Student: What surface does this nanobody cover on its target, a DUF2283 domain-containing protein from Actinomycetota?

The target sequence is MTLTLGGITFDRVVYDADGDVLYLHVGDPSTAVEFEGVPEGHHVRYAVDGSLVGITLLSPKWLLEHDGEIVLTLPERTIRATDLRPVLAAV

The starting nanobody is QVQLVESGGGLVQPGGRLRLSCAASGFADDVKFMQWYRQSPGTERELVAAIDTSGGITDYGDSVKGRFTISRDNAKTTVYLEMNSLKPEDTATYYCSAFLDGKQYWGRGTQVTVSS

Predicted complex (target, then binder):
Amino acid sequence: MTLTLGGITFDRVVYDADGDVLYLHVGDPSTAVEFEGVPEGHHVRYAVDGSLVGITLLSPKWLLEHDGEIVLTLPERTIRATDLRPVLAAV
Amino acid sequence: QVQLVESGGGLVQPGGRLRLSCAASGFADDVKFMQWYRQSPGTERELVAAIDTSGGITDYGDSVKGRFTISRDNAKTTVYLEMNSLKPEDTATYYCSAFLDGKQYWGRGTQVTVSS
Repeated sequence: MTLTLGGITFDRVVYDADGDVLYLHVGDPSTAVEFEGVPEGHHVRYAVDGSLVGITLLSPKWLLEHDGEIVLTLPERTIRATDLRPVLAAV
Repeated sequence: QVQLVESGGGLVQPGGRLRLSCAASGFADDVKFMQWYRQSPGTERELVAAIDTSGGITDYGDSVKGRFTISRDNAKTTVYLEMNSLKPEDTATYYCSAFLDGKQYWGRGTQVTVSS
């Protein structure tokens, strides 16, 4: 399963339904060398070349149900997600 | 009411170690994603470490990887940060944080000062 957010296609998609946490990564997770928080509380991971290769979305099911969207504010752009139902449907 | 209470901060020499604790109370649900952040004056809060609800998945900021260890107890009410090989650059107020149901909760912070 793949998921595209912010123009990036993540090919590793894991949803932890008990914790309501969505883990997204491009390729091998070991390629990430930097781990940062965004103002909204989510986490992002960057490869050595500065490219965004991972996102951890906290409470995505809750946020979509109650806010209608999930927002990640990055230094150079804002990523918005409004529909993750295919990934979250397992719960 | 929700509370996160940090303890274990203090003054330590370079190369030293400290163990921070964060006690969580007042949450309606025991399942929560927990983190440590830190902030020096004039800077933004920096994510230091995170631990999932089960305690099995941990993650660390690049500047502390290999030196700091996050963990939580069996009751999942207390989260720890073991800090080894401390450097002056680690000087900051350390905040415990919990994320539950779309909200991020913060403790009041504990000061860590690394100085000769």

Tutor: It covers a face made mostly of strands, carrying the target's Tyr23, Phe35, His43 and Leu58, with acidic Asp16 on one side and helical Trp62 on the other. Numbering is sequential along each chain, with no antibody scheme. All structures and outcomes here are computed: a prediction model's score decides each comparison, not an experiment.

Student: The first candidate has phenylalanine in place of Ile57 in CDR2 and asparagine in place of Gly102 in CDR3. How does it fare?

Tutor: It is a poorer predicted binder than the start. Either side chain at 57 rests against the target's Tyr23. Asn102 reaches the target's Trp62 but loses glycine's backbone hydrogen bond to Ser59. That loss may outweigh the new hydrogen bonds in CDR2, though neither substitution can be blamed alone.

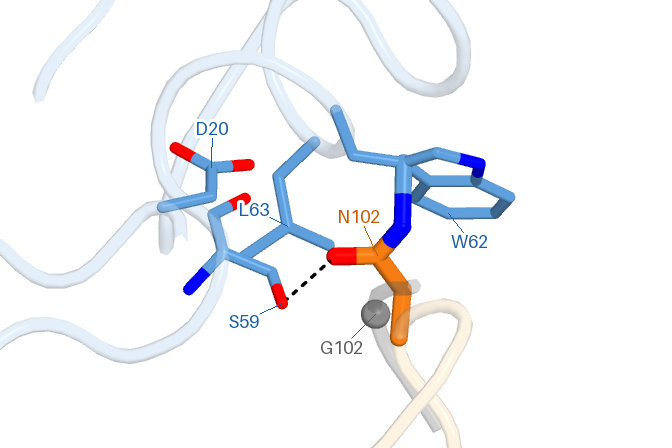
Asparagine in place of Gly102 near the target's Ser59 and Trp62, with the old residue gray, the new one orange and target residues blue. In every panel, a dashed line is a polar contact in that particular model; some don't hold up in repeat predictions, and the text doesn't count them.

Student: What about proline in place of Asp59 in CDR2?

Tutor: The score is about level. Proline keeps aspartate's contact with the target's Phe35 but gives up its salt bridge to Arg45. A new bridge between the binder's Lys32 and the target's Asp18 may compensate. The start remains the best design so far.

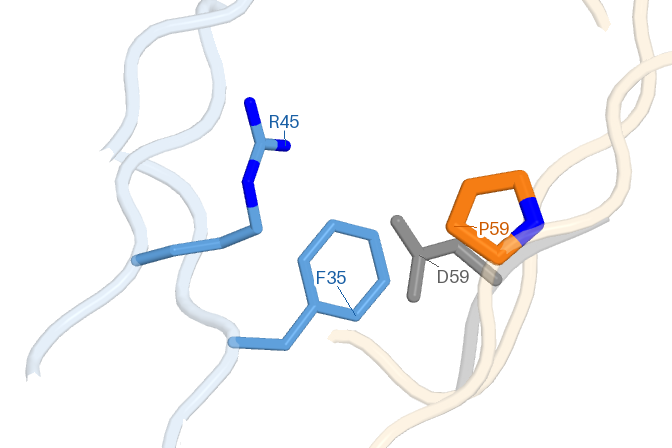
Proline in place of Asp59, with the target's Phe35 and Arg45.

Student: And asparagine in place of Ala50, also in CDR2?

Tutor: That is predicted to impair binding severely. Alanine's methyl group lies against the target's Phe35, whereas the asparagine candidate has no reliable pose. A larger, polar group probably fits badly beside that ring.

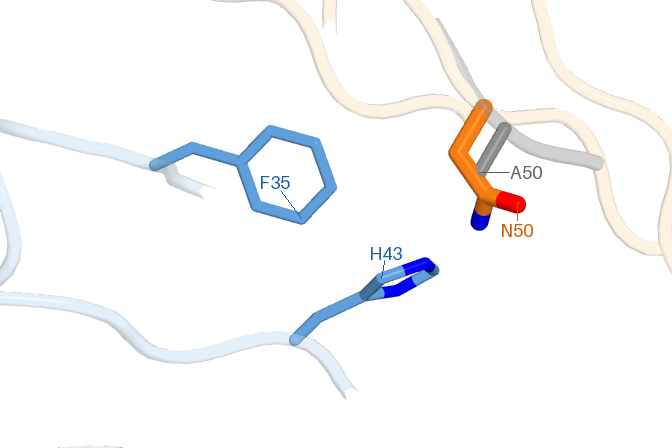
Asparagine in place of Ala50, with the target's Phe35 and His43.

Student: What does isoleucine in place of Phe99 in CDR3 do?

Tutor: Predicted binding is essentially unchanged, so Phe99 stays. The ring spans the target's Gly41, Leu58 and Ser59, while isoleucine keeps only Leu58. The binder's Asp101 loses a backbone hydrogen bond, and its Gln35 and Thr53 gain hydrogen bonds. Hydrophobic contact with Leu58 may be the main requirement here.

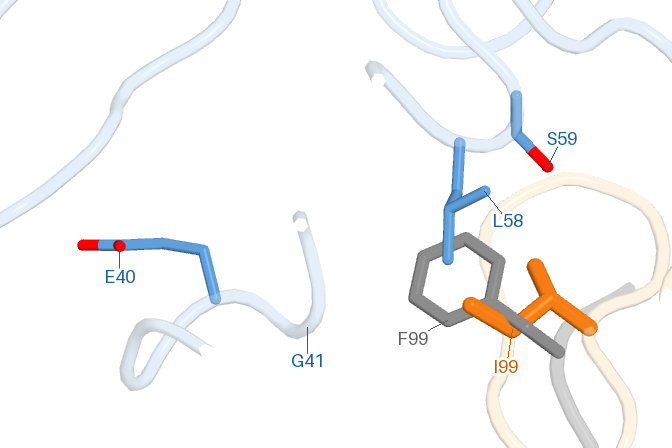
Isoleucine in place of Phe99, with the target's Gly41, Leu58 and Ser59.

Student: Take glycine in place of Asp52 with valine in place of Gly55, both in CDR2.

Tutor: This candidate is superior by the score and becomes the best design so far. Asp52 sits close to the target's Asp16, two negative charges together, while Gly52 only grazes Tyr23. Valine meets the target's Val14 and Asp16, where Gly55 has no steady contact, and the binder's Ser54 gains a backbone hydrogen bond to Asp16. Less repulsion and more packing could both contribute.

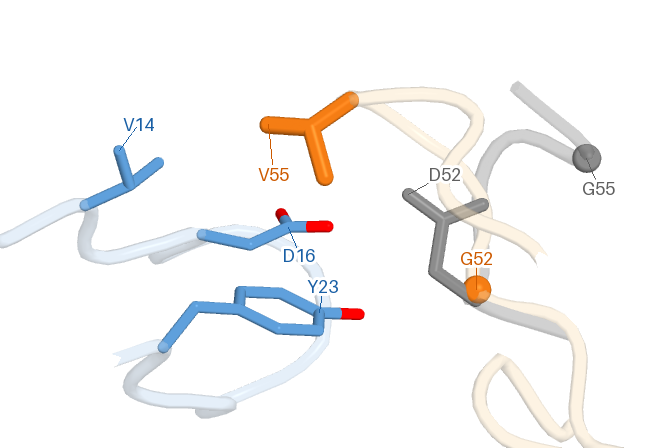
Glycine in place of Asp52 and valine in place of Gly55, the old binder laid onto the new pose, with the target's Val14, Asp16 and Tyr23.

Student: From there, what about asparagine in place of Gly52?

Tutor: It is predicted to improve binding, and it is carried forward. Where glycine offers almost nothing, asparagine hydrogen-bonds to the target's Asp16 and Tyr23. Its amide is about the size of aspartate's acid group, but is neutral and donates hydrogen bonds. That seems to outweigh the bonds lost from the binder's Gln35 and Ser54.

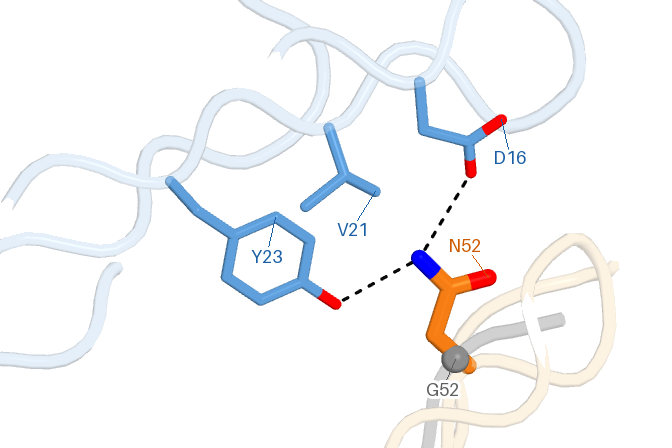
Asparagine in place of Gly52, with the target's Asp16, Val21 and Tyr23.

Student: In CDR3, suppose we have arginine in place of Asp101, arginine in place of Lys103 and methionine in place of Gln104.

Tutor: The score hardly moves, and none is kept. Arg101 retains contact with the target's Trp62 but loses the backbone hydrogen bond to Ser59. Arg103 brushes the target's Trp62 and Asp67, where lysine has no steady partner. Met104 lies against the target's Gly41, which glutamine only skims.

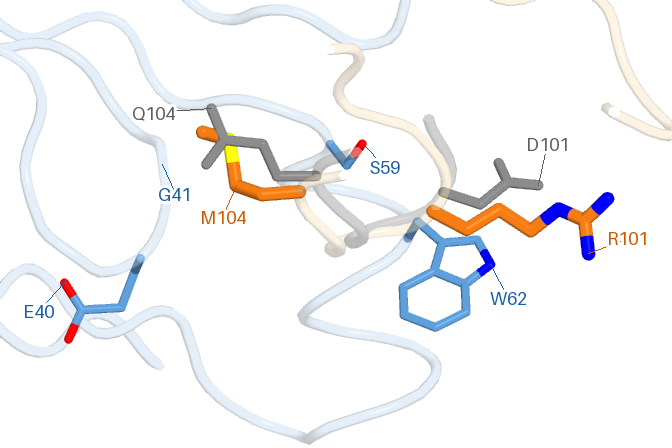
Arginine in place of Asp101 and methionine in place of Gln104, with the target's Gly41, Ser59 and Trp62.

Student: And arginine in place of Asp101 alone?

Tutor: It makes no clear difference to predicted binding. Both residues lean on the target's Trp62 and bond to Ser59 through their backbone. Since reversing the charge preserves these contacts, charge appears unimportant here.

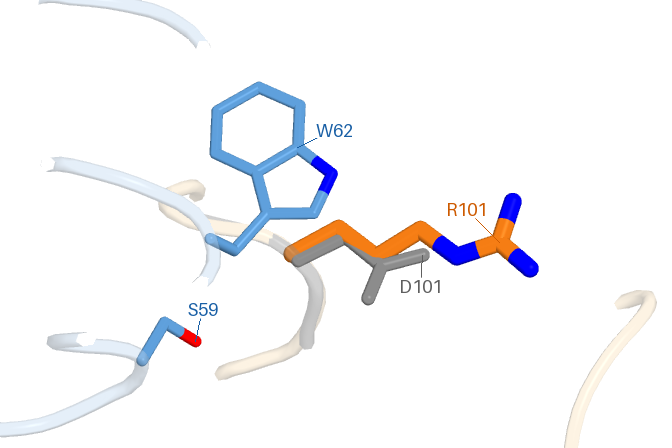
Arginine in place of Asp101, with the target's Ser59 and Trp62.

Student: How does glycine in place of Phe99 compare?

Tutor: It is a far poorer predicted binder. The contacts with the target's Gly41, Leu58 and Ser59 vanish, glycine just grazes Pro39, and the nanobody shifts position. Given that isoleucine is tolerated, hydrophobic bulk here probably helps seat the binder.

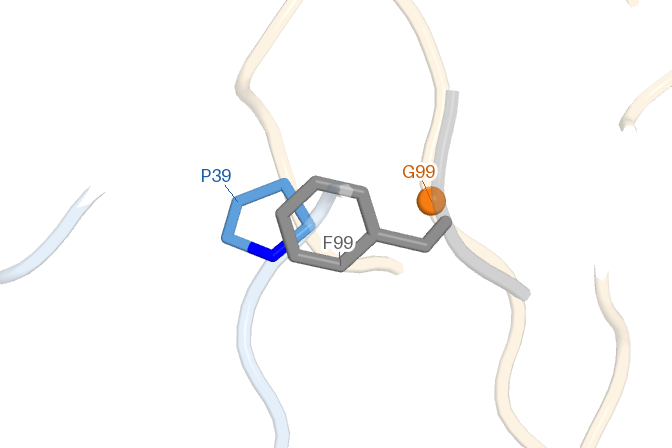
Glycine in place of Phe99, the old binder laid onto the new pose, with the target's Pro39.

Student: What about arginine in place of Asp101 with methionine in place of Gln104?

Tutor: The pair scores about the same as the best design so far and is not adopted. Arg101 preserves both of aspartate's contacts, Met104 sits closer to the target's Gly41, and the binder's Gln35 bonds to His43. The added contacts bring no evident benefit.

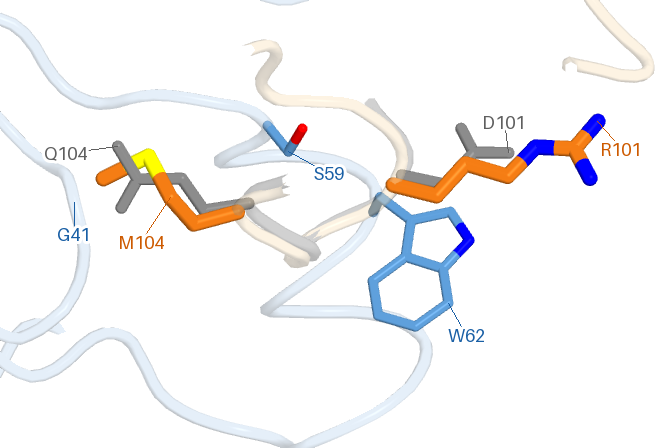
Arginine in place of Asp101 and methionine in place of Gln104, with the target's Gly41, Ser59 and Trp62.

Student: And isoleucine in place of Asp59?

Tutor: That candidate is markedly inferior by the score. It keeps contact with the target's Phe35 but loses the Arg45 salt bridge, and the binder's Phe33 loses contact with Val21. Proline gives up the same bridge without penalty, so that loss is an incomplete explanation. Isoleucine's branched shape may fit poorly.

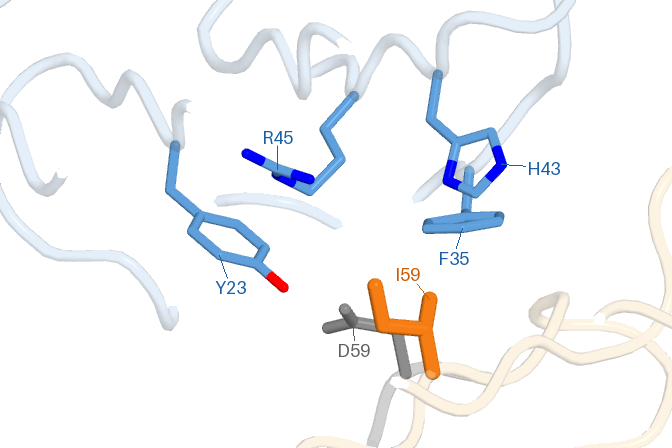
Isoleucine in place of Asp59, with the target's Phe35 and Arg45.

Student: Consider phenylalanine in place of Leu100, arginine in place of Asp101 and methionine in place of Gln104.

Tutor: This is a better predicted binder, and all three substitutions enter the best design so far. Arg101 stays on the target's Trp62 without the Ser59 bond, and Met104 rests on Gly41. Those two substitutions are neutral as a pair, which points to Phe100, at least in their company. Yet, like leucine, it scarcely reaches the target's Ser59, so its own contacts don't explain the gain. The effect may be indirect, as the binder's Ser54 now bonds to the backbone of the target's Gly19.

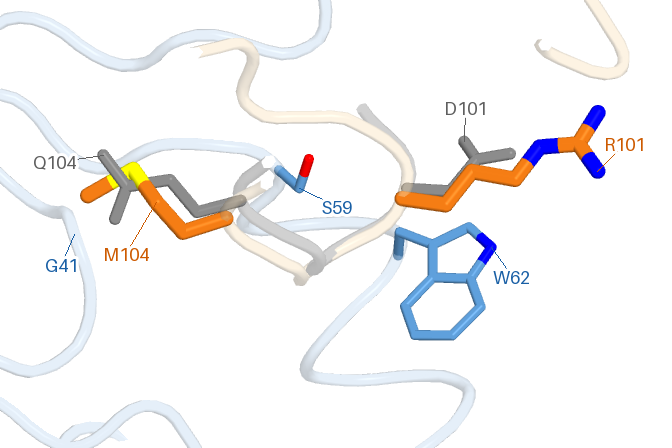
Arginine in place of Asp101 and methionine in place of Gln104, with the target's Gly41, Ser59 and Trp62.

Student: What happens with proline in place of Arg101?

Tutor: Predicted binding is impaired. Proline still touches the target's Trp62, but two hydrogen bonds disappear: from the binder's Gly102 to Ser59, and from its Ser54 to Gly19. Aspartate and arginine both serve here, so proline's constraint on the backbone is the likely trouble.

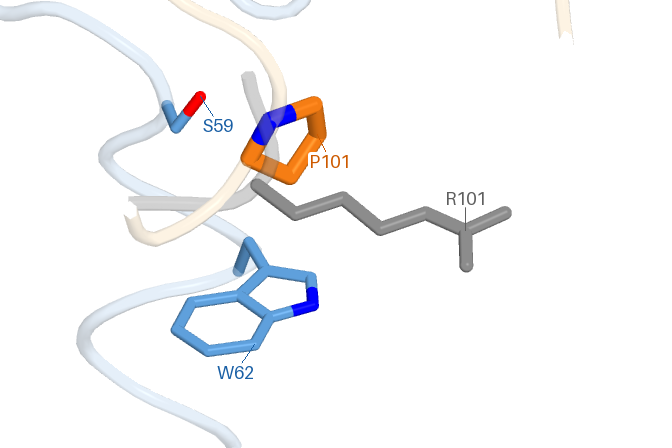
Proline in place of Arg101, with the target's Ser59 and Trp62.

Student: And glutamate in place of Phe99?

Tutor: By the score, it is inferior. Glutamate keeps contact with the target's Leu58 and hydrogen-bonds to Ser59, but loses Gly41. Isoleucine loses that contact too, so the likelier cost is putting a charge against hydrophobic Leu58.

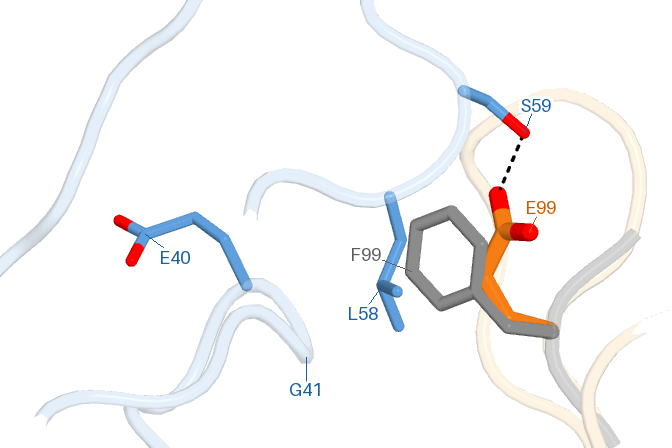
Glutamate in place of Phe99, with the target's Gly41, Leu58 and Ser59.

Student: Take aspartate in place of Asn52, proline in place of Arg101 and glutamine in place of Met104.

Tutor: Together they are predicted to impair binding greatly. Asp52 keeps a hydrogen bond to the target's Tyr23 but trades the one to Asp16 for like-charge repulsion, and the binder's Ser54 loses its bonds to Asp16 and Gly19. Pro101 stays on the target's Trp62, while Gln104 eases away from Gly41. Proline is unfavorable alone, and the charge clash plausibly adds to that.

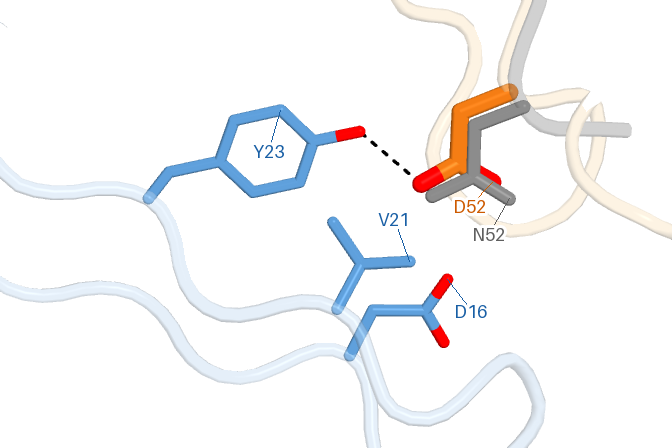
Aspartate in place of Asn52, with the target's Asp16, Val21 and Tyr23.

Student: What about aspartate in place of Asn52, leucine in place of Val55 and tyrosine in place of Phe99?

Tutor: The result is a poorer predicted binder. Asp52 again faces the target's Asp16, and the same Ser54 bonds are lost. Leu55 touches Asp16 as valine does, and Tyr99 keeps the target's Leu58 and Ser59 but not Gly41. Repulsion is a reasonable suspect, though no substitution is isolated.

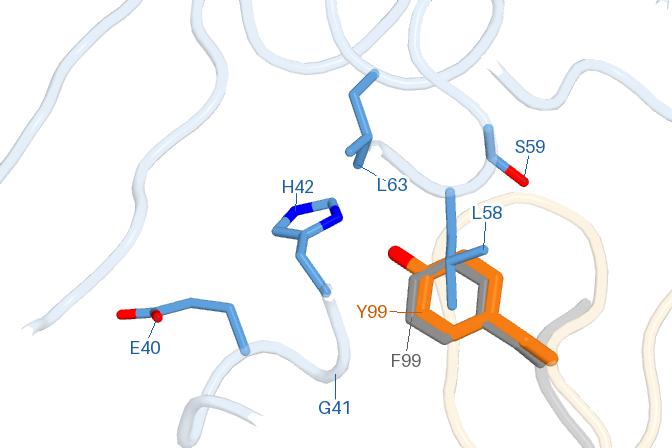
Tyrosine in place of Phe99, with the target's Gly41, Leu58 and Ser59.

Student: Which design is best overall?

Tutor: The one carrying Asn52, Val55, Phe100, Arg101 and Met104. It is far superior to the start by the score, and its modelled interface is confident.

Its sequence is QVQLVESGGGLVQPGGRLRLSCAASGFADDVKFMQWYRQSPGTERELVAAINTSVGITDYGDSVKGRFTISRDNAKTTVYLEMNSLKPEDTATYYCSAFFRGKMYWGRGTQVTVSS

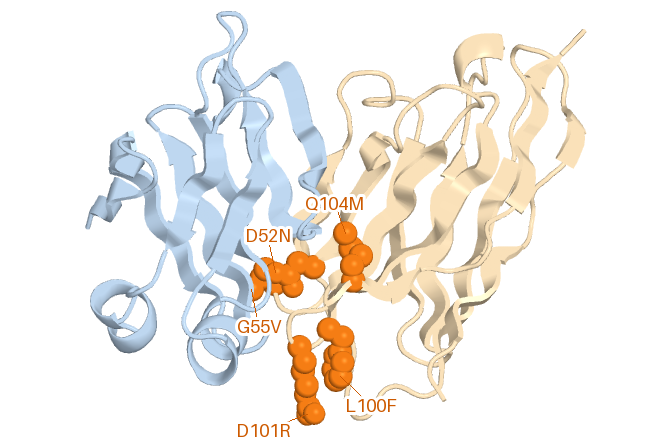
The whole final complex, with the target pale blue, the binder pale orange and side chains that differ from the start as orange spheres.

Student: So what does this target want from a binder?

Tutor: The predictions favor a neutral hydrogen-bond donor at binder position 52, facing the target's Asp16 and Tyr23, with Ser54 and Val55 alongside. They favor hydrophobic bulk at 99 against the target's Leu58, and small Ala50 beside its Phe35. The binder's Phe33 and Leu47 also pack on the strands, though neither is varied.

At 59, aspartate or proline is acceptable. Position 101, against the target's Trp62, takes either charge, and phenylalanine is favored at 100 alongside Arg101 and Met104. The backbone bond from Gly102 to the target's Ser59 looks worth preserving. The predictions argue against a negative charge at 52, asparagine at 50, isoleucine at 59, glycine or glutamate at 99, and proline at 101.